How does a nanobody hold a surface that is part greasy, part polar and part bare backbone? This site spans helix, strand and loop, and mixes aromatic and aliphatic side chains with amides and charges. Covering nonpolar groups generally helps binding, but polar groups stripped of their water need new partners.

The target is the addiction module toxin RelE from unclassified Nitrosopumilales, possibly just one domain of it: MRIPVNGTPEFAELYQSLSKNDKLYKELDALLEALAENPQLGDLISFEKIPRSLEKKYPDLDNLLRAEVNRNWRLLYTLVGWPENKTVYVLMAMPHKEYDQLFGY

The starting binder is a 115-residue nanobody: EVQLVESGGGLVQAGESLRLSCAASGSDGEFHYTGWYRQPPGKQREGVAAILGPSVKSYAESVKGRFAISKANAKNTVYLQMNSLRPEDTAVYYCKVKDDLGDYWGQGTQVTVSS

Here is the predicted structure of the unmutated complex.
């Protein structure tokens, strides 16, 4: 039972910037496959923690989940159309430092 | 050398559909990026839809729910199904693929949507 995985244009830009030989590319690709098999593998981010800049950028955001690509990279995604037309919608991926800045740490 | 040929453009009325095709030749490897861009009159080229790696799809917000990208690997062909077309979808549409050696672009196909 595989779930469609879609991405934002921002995520697509990151993805195409990577070489197939980069460790990050391989780890990202593995995470995307894992999400297709188990869309709920990430951690749910509580609504009060969602940055205002993300809500502005994605005004219909119902939920936000975080997964680790590796120790230093985070992937943010949302689940859309649950439960009948389940889709994983990847918003962005970033280094931990940028993640901390986005969330105000 | 990779060569890309787009087809399927044309003139249609708002609300109608078109399907664009992009056939790749000269390929000796996988493309880890396959996508469609468009350039509206007087505007910069913009991304429309993409397939990342084997199956992950991306869409511009303005086309999400109306356009669908797909590929037929056996034919080295990528498609863009464009439904519920609007006048603002008028543009030259370009396919793009990327492999380890570089980016490759098609020549473009005109899509014109009249009201």
């Amino acid at each position: 039972m595989r779930i469609p995985v879609n991405g934002t244009p921002e995520f697509a830009e990151l993805y195409q910037s990577l070489s197939k030989n980069d460790k990050l590319y391989k780890e990202l690709d593995a995470l995307l496959e894992a999400l297709a098999e188990n869309p709920q593998l990430g951690d749910l981010i509580s609504f009060e923690k969602i940055p205002r800049s993300l809500e502005k950028k994605y005004p219909d955001l119902d939920n936000l989940l975080r997964a680790e690509v590796n120790r230093n990279w985070r992937l943010l995604y949302t689940l859309v159309g649950w439960p009948e037309n389940k889709t994983v919608y990847v918003l962005m991926a970033m280094p931990h430092k940028e993640y901390d800045q986005l969330f105000g740490y | 050398e990779v060569q890309l040929v787009e087809s399927g453009g044309g003139l249609v009325q708002a609300g109608e559909s078109l399907r664009l095709s992009c056939a790749a030749s000269g390929s000796d490897g996988e493309f880890h990026y396959t996508g469609w861009y468009r350039q509206p009159p007087g505007k910069q080229r913009e991304g429309v839809a993409a397939i990342l790696g084997p199956s992950v799809k991306s869409y511009a917000e303005s086309v999400k729910g109306r356009f669908a990208i797909s590929k037929a690997n056996a034919k080295n062909t990528v498609y863009l199904q464009m439904n519920s077309l609007r006048p603002e979808d008028t543009a030259v549409y370009y396919c793009k693929v990327k492999d380890d050696l570089g980016d490759y672009w098609g020549q473009g196909t005109q899509v014109t949507v009249s009201s």

All structures and binding outcomes here come from computation, not measurement. Numbering runs sequentially along each chain rather than by an antibody scheme. Each mutant is made from the incumbent, the best design so far, and compared with it. Mutations are always in the binder.

What does Val56→Pro do in the binder's CDR2 loop?

Result: The mutant scores far below the incumbent. Val56 rests against the target's Val5, Asn6 and Leu32, whereas the proline version cannot be placed reliably. Proline's ring may distort the backbone just where neighboring binder Lys57 pairs with the target's strand.

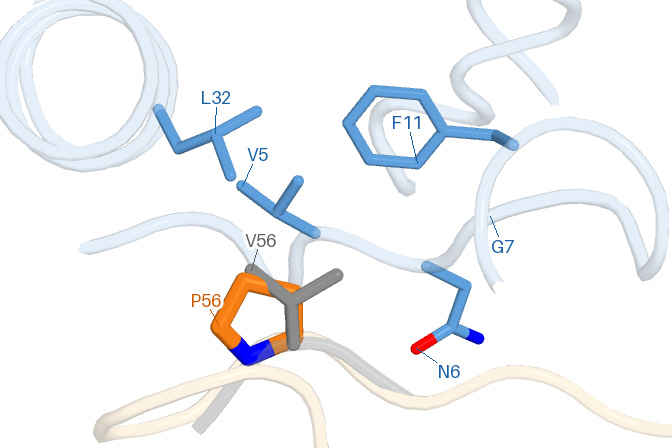
Val56→Pro near target Val5, Asn6 and Leu32, with the old side chain gray, the new one orange and target residues blue. Throughout, dashed lines are the polar contacts of just the one model drawn; the text follows the consensus of the predictions, so the two can differ.

How does Ser58→Thr, also in CDR2, fare?

Result: The calculation is essentially indifferent, and the incumbent stays. Serine hydrogen-bonds to the backbone of target Gly7 and Thr8. Threonine loses that bonding but lies against target Gly7, Thr8 and Ala12, so added packing plausibly offsets the loss.

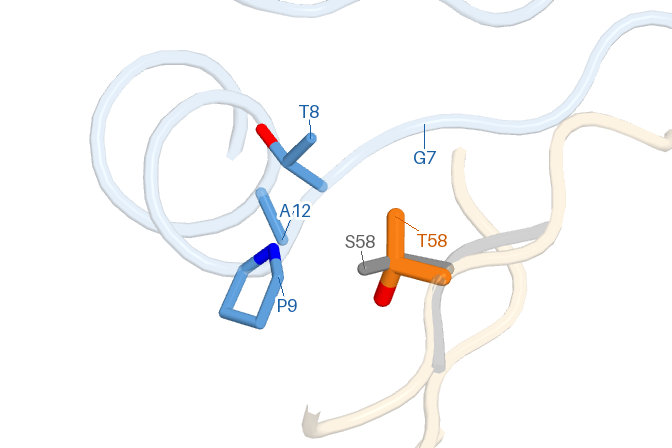
Ser58→Thr beside target Gly7, Thr8, Pro9 and Ala12.

What about Ser58→Tyr?

Result: This mutation is strongly disfavored by the calculation. No dependable pose emerges. Tyrosine keeps a hydroxyl but carries it on a large ring, which probably cannot fit where serine meets the target's backbone.

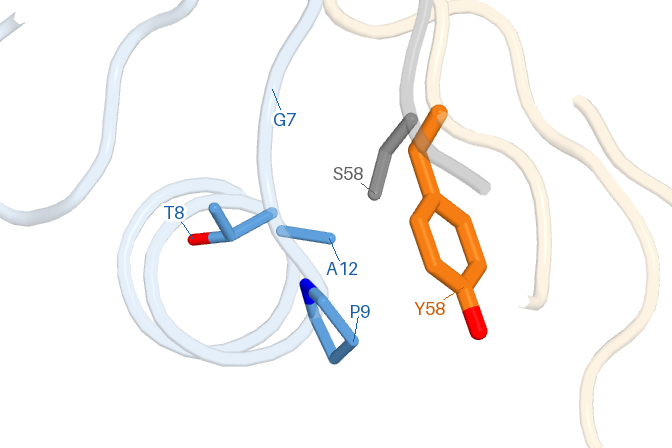
Ser58→Tyr with target Gly7, Thr8, Pro9 and Ala12.

What happens when Pro54→Asn and Val56→Gln are combined in CDR2?

Result: The modelled interaction gets much weaker, and the pose becomes uncertain. Pro54 only grazes target Asp29 but may stiffen the loop, while glutamine puts a polar amide where Val56 meets target Val5 and Leu32. Either change could be responsible.

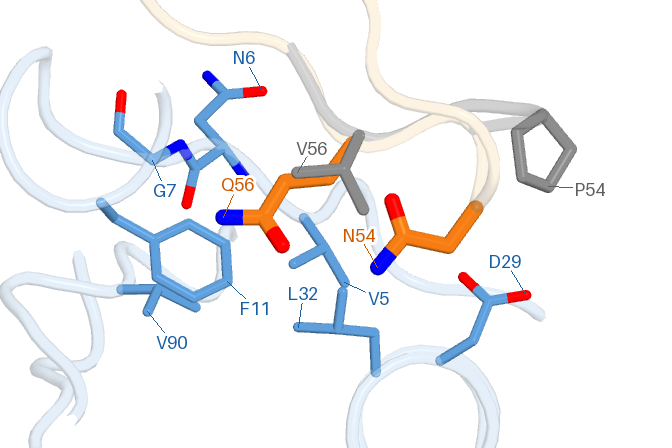
Pro54→Asn and Val56→Gln laid onto the earlier pose, near target Val5, Asn6, Asp29 and Leu32.

How does Ser58→Asp compare?

Result: It scores far below the incumbent, with no trustworthy placement. Aspartate is fairly small, so bulk is an unlikely explanation on its own. Its charge may be costly to bury by target Gly7 and Thr8, and it cannot donate a hydrogen bond as serine can.

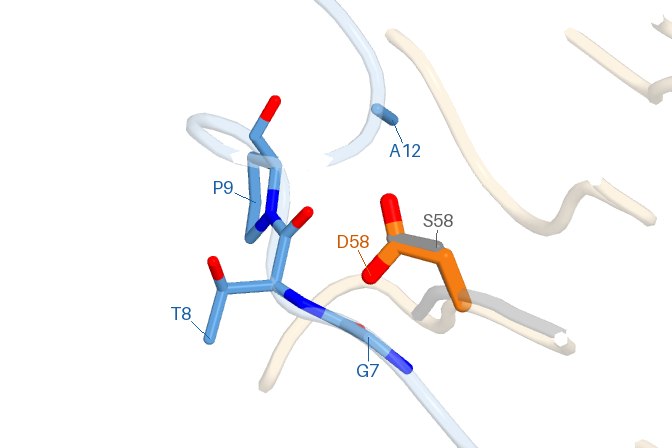
Ser58→Asp next to target Gly7, Thr8, Pro9 and Ala12.

What follows from Gly53→Tyr in CDR2?

Result: The mutation is predicted to destabilize the complex severely. The backbone of Gly53 hydrogen-bonds to target Tyr15, while the mutant has no settled pose. So close an approach may leave no room for a ring, or the loop may need a bend that only glycine makes easily.

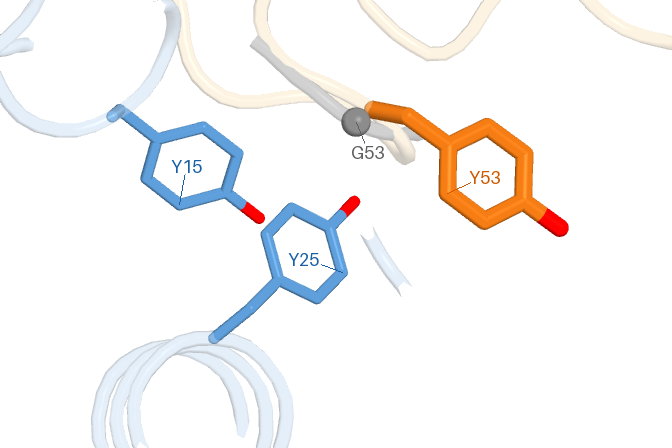
Gly53→Tyr near target Tyr15 and Tyr25.

And Ser58→Phe?

Result: The calculation strongly disfavors it and finds no convincing pose. Phenylalanine does as poorly as tyrosine without having a hydroxyl, which suggests that the ring itself is too large for the space by target Gly7 and Thr8.

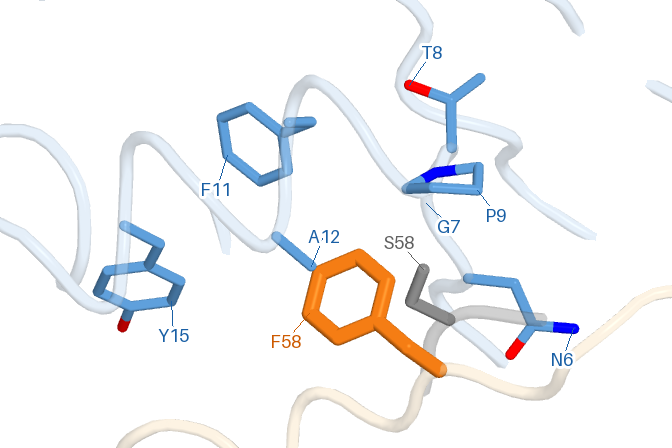
Ser58→Phe among target Gly7, Thr8, Pro9, Phe11 and Ala12.

What is the effect of Lys57→Arg in CDR2?

Result: The mutant scores level with the incumbent and is not kept. Both residues form backbone-to-backbone hydrogen bonds with target Val5 and Gly7. Exchanging one long, positive side chain for another leaves this main-chain pairing intact.

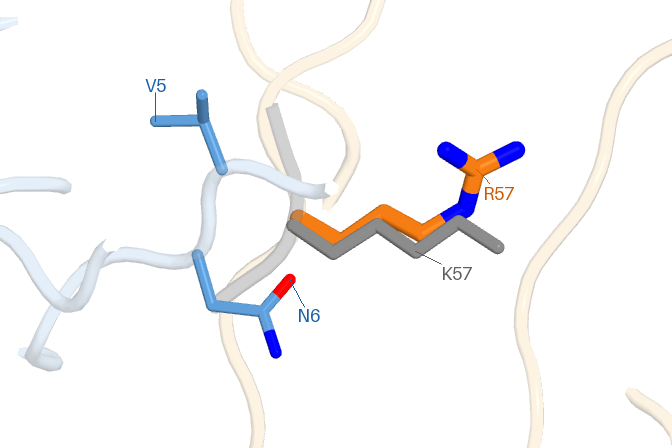
Lys57→Arg alongside target Val5 and Asn6.

How do Lys57→Leu and Ser58→Val do together?

Result: They are predicted to stabilize the complex, and this mutant becomes the incumbent. Leu57 keeps the backbone bond to target Gly7 but loses the one to Val5. Val58 trades serine's hydrogen bonding for packing against target Gly7, Thr8, Pro9 and Ala12. A compact nonpolar group plausibly suits that patch, although neither mutation can be credited alone.

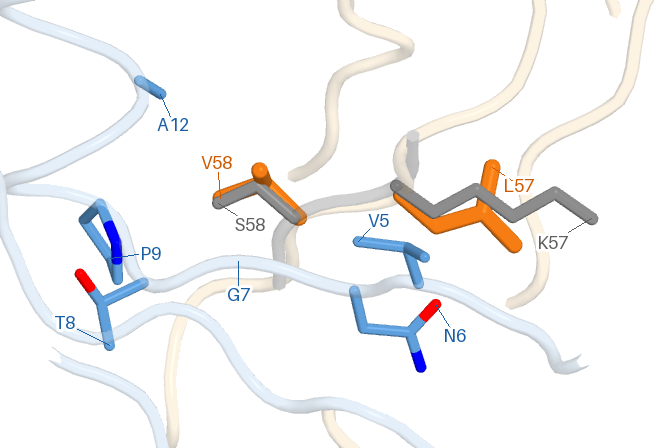
Lys57→Leu and Ser58→Val along target Val5, Asn6, Gly7, Thr8, Pro9 and Ala12.

What does His32→Val do in CDR1?

Result: The modelled interaction gets stronger, so Val32 is carried forward. Histidine hydrogen-bonds to the backbone of target Leu18 and touches target Lys20 and Tyr25. Valine gives up the bond but nestles among target Tyr15, Leu18, Ser19, Lys20 and Tyr25. Binder Asp28 also gains a salt bridge to target Lys20, and binder Lys98 a hydrogen bond to the backbone of target Gln16. The smaller side chain may let the surrounding loops settle closer.

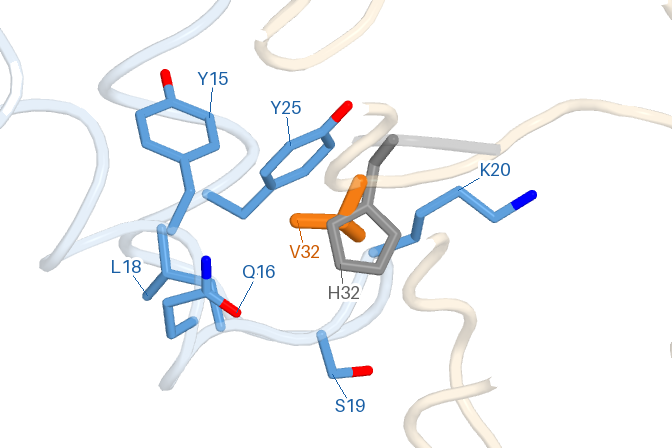
His32→Val amid target Tyr15, Leu18, Ser19, Lys20 and Tyr25.

How does the new incumbent respond to Gly53→Asn?

Result: The mutant scores far below it. Gly53 now only brushes target Tyr15 and Tyr25, whereas asparagine hydrogen-bonds to target Tyr15 and Asp29. However, binder Asp28 and Glu30 lose their salt bridge and backbone bond, respectively, to target Lys20, and binder Val32 leaves target Tyr15. The local gain seems to come at the price of displacing CDR1.

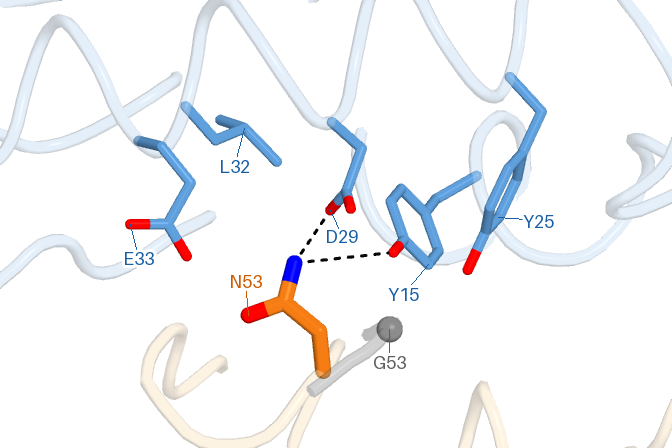
Gly53→Asn near target Tyr15, Tyr25 and Asp29.

What comes of Tyr33→Arg in CDR1?

Result: The predicted complex is greatly destabilized, with no reliable pose. Tyr33 lies against target Gln16. An aromatic ring offers that side chain a flat, firm surface, which flexible, charged arginine probably cannot reproduce.

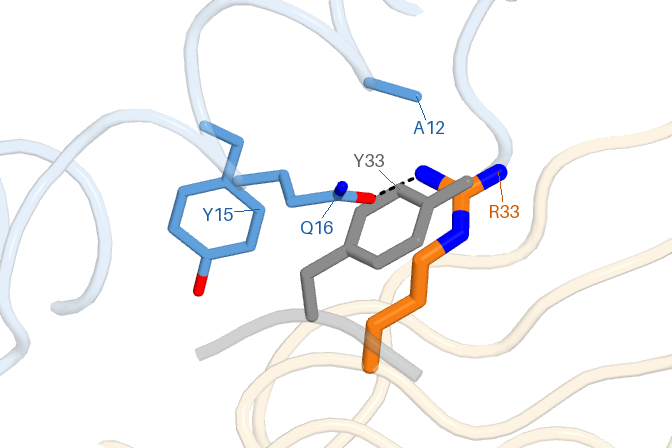
Tyr33→Arg beside target Ala12, Tyr15 and Gln16.

Does Asp100→Asn in CDR3 make a difference?

Result: The modelled interaction is about unchanged, so Asp100 stays. Both residues touch target Lys20 and hydrogen-bond to its backbone, and asparagine adds a bond to target Ser19. That bond may compensate for the charge lost near the lysine, or the charge may matter little.

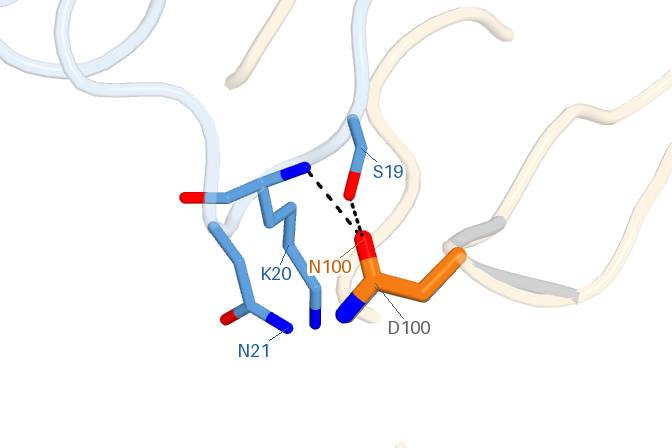
Asp100→Asn by target Ser19, Lys20 and Asn21.

Where does Gly53→Ser land?

Result: It scores far below the incumbent. Serine merely skims target Tyr15 and Asp29, yet the same CDR1 contacts vanish as with asparagine: Asp28 and Glu30 with target Lys20, and Val32 with target Tyr15. With small and large replacements all disfavored, the position appears to need glycine's minimal size or backbone freedom.

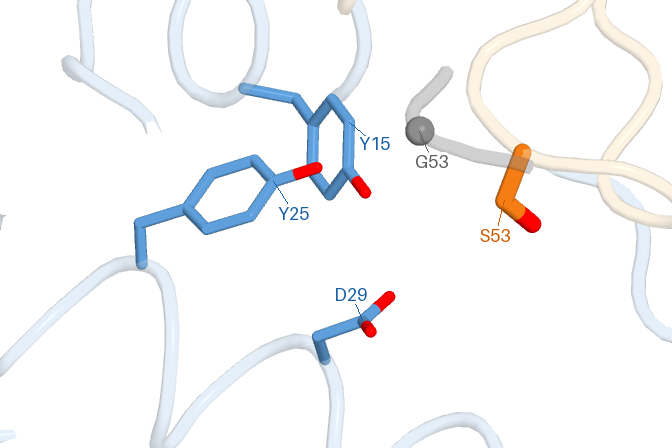
Gly53→Ser with target Tyr15, Tyr25 and Asp29.

What about Glu30→Asp in CDR1?

Result: It is neither favored nor disfavored, and Glu30 remains. Aspartate preserves glutamate's packing and backbone bond with target Lys20 and adds a salt bridge to it, but binder Asp28 loses its own. The lysine apparently just changes partners.

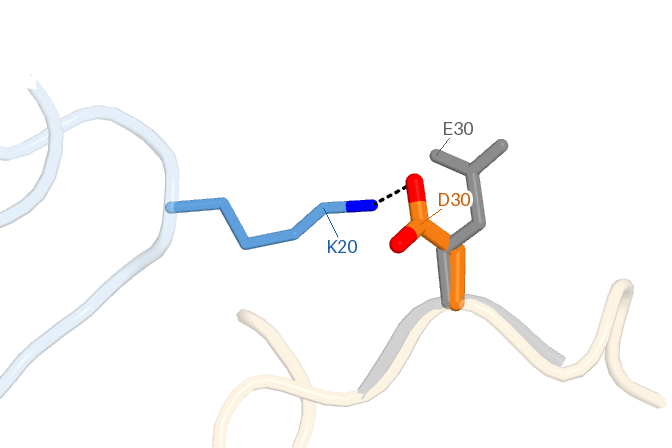
Glu30→Asp next to target Lys20.

How does Lys98→His fare in CDR3?

Result: The calculation favors it, making this mutant the incumbent. Like lysine, histidine rests on target Gln16 and hydrogen-bonds to its backbone, but it also bonds to the backbone of target Leu18. The rigid ring may present its nitrogens well to this helix end, with less flexibility to surrender.

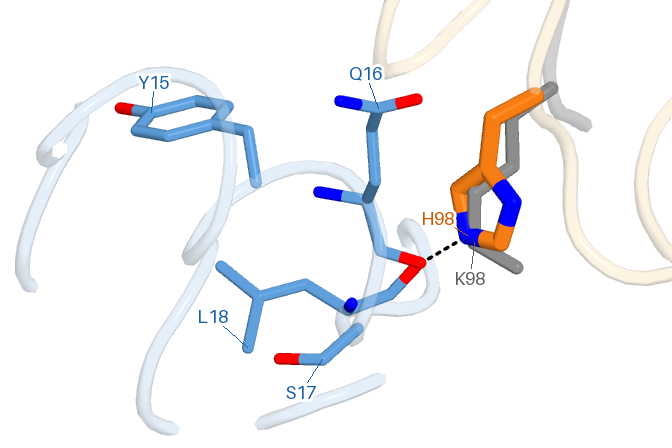
Lys98→His near target Tyr15, Gln16, Ser17 and Leu18.

What do Tyr33→Gln and Leu57→Asp do as a pair?

Result: The modelled interaction weakens sharply, leaving no credible pose. Glutamine removes the ring that covers target Gln16. Aspartate, which generally suits strands poorly, might disturb the backbone pairing of position 57 with target Gly7. Their effects cannot be separated.

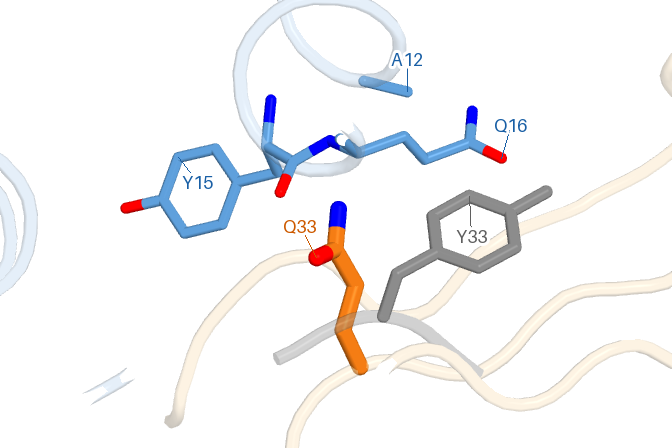
Tyr33→Gln, laid onto the earlier pose, with target Ala12, Tyr15 and Gln16.

And the combination of Val56→Glu with Asp100→Ile?

Result: This mutant is heavily disfavored and cannot be positioned with confidence. Glutamate brings charge to where Val56 meets target Val5 and Asn6. Isoleucine's side chain cannot make the hydrogen bonds that Asp100 now forms with target Ser19 and the Lys20 backbone. Either mismatch, or both, may explain the drop.

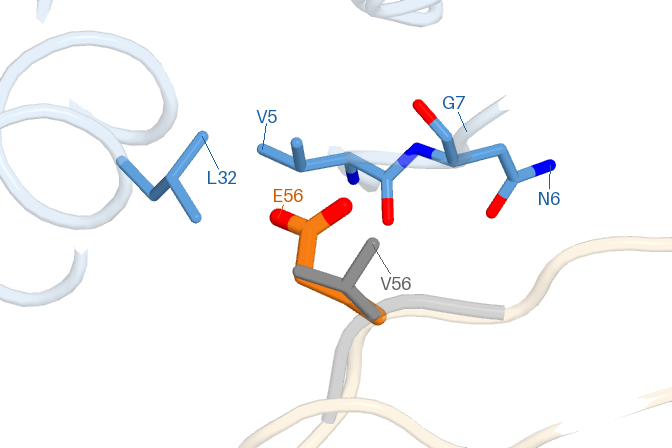
Val56→Glu, laid onto the earlier pose, near target Val5, Asn6, Gly7 and Leu32.

What is the outcome of Tyr33→Asn?

Result: The mutant scores far below the incumbent, and its pose is unresolved. An amide could in principle hydrogen-bond to target Gln16, but it offers much less surface than tyrosine. Together with the arginine mutant, this suggests that the ring is what matters.

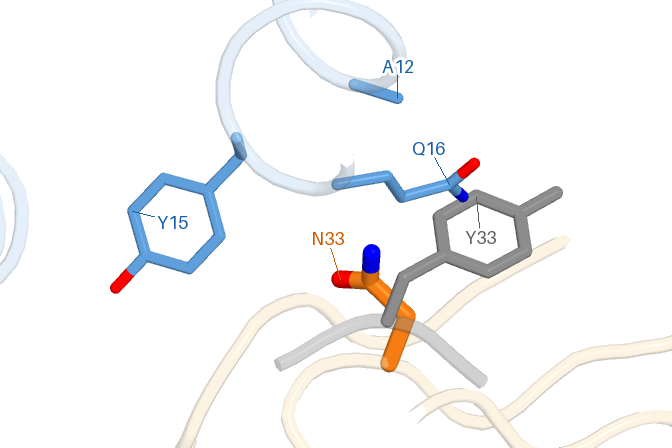
Tyr33→Asn alongside target Ala12, Tyr15 and Gln16.

The best design carries His32→Val, Lys57→Leu, Ser58→Val and Lys98→His. It scores far above the starting nanobody, and its interface is predicted with confidence.

Its sequence is: EVQLVESGGGLVQAGESLRLSCAASGSDGEFVYTGWYRQPPGKQREGVAAILGPSVLVYAESVKGRFAISKANAKNTVYLQMNSLRPEDTAVYYCKVHDDLGDYWGQGTQVTVSS

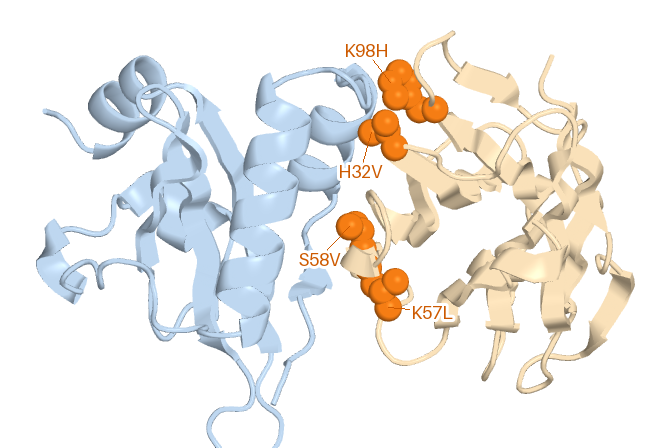
The whole final complex, with the target pale blue, the binder pale orange and side chains that differ from the start as orange spheres.

What, then, does this target want? Along its strand and the start of the following helix, the predictions favor backbone pairing flanked by compact nonpolar side chains. Binder Val56 covers target Val5 and Asn6, Leu57 pairs with target Gly7, and Val58 fits against target Gly7, Thr8, Pro9 and Ala12, though Leu57 and Val58 are supported only as a pair. Binder Leu52, never varied, lies on target Phe11, Ala12 and Tyr15.

Farther along, the predictions favor a small hydrophobic residue at binder position 32, by target Tyr15 and Tyr25, and tyrosine at 33, against target Gln16. Binder His98 bonds to the backbone of target Gln16 and Leu18, while binder Tyr37 and Lys96 also hydrogen-bond to Gln16. Target Lys20 is met by binder Asp28, Glu30 and Asp100, and modest polar swaps at 30 and 100 make little predicted difference. Framework Lys64 adds a bond to target Tyr89.

The predictions advise against replacing binder Gly53 or Tyr33, against proline at 56, and against aromatic rings or aspartate at 58. Polar residues at 56 are suspect too, but appear only in double mutants. An added hydrogen bond is worth little if it costs the fit of a neighboring loop.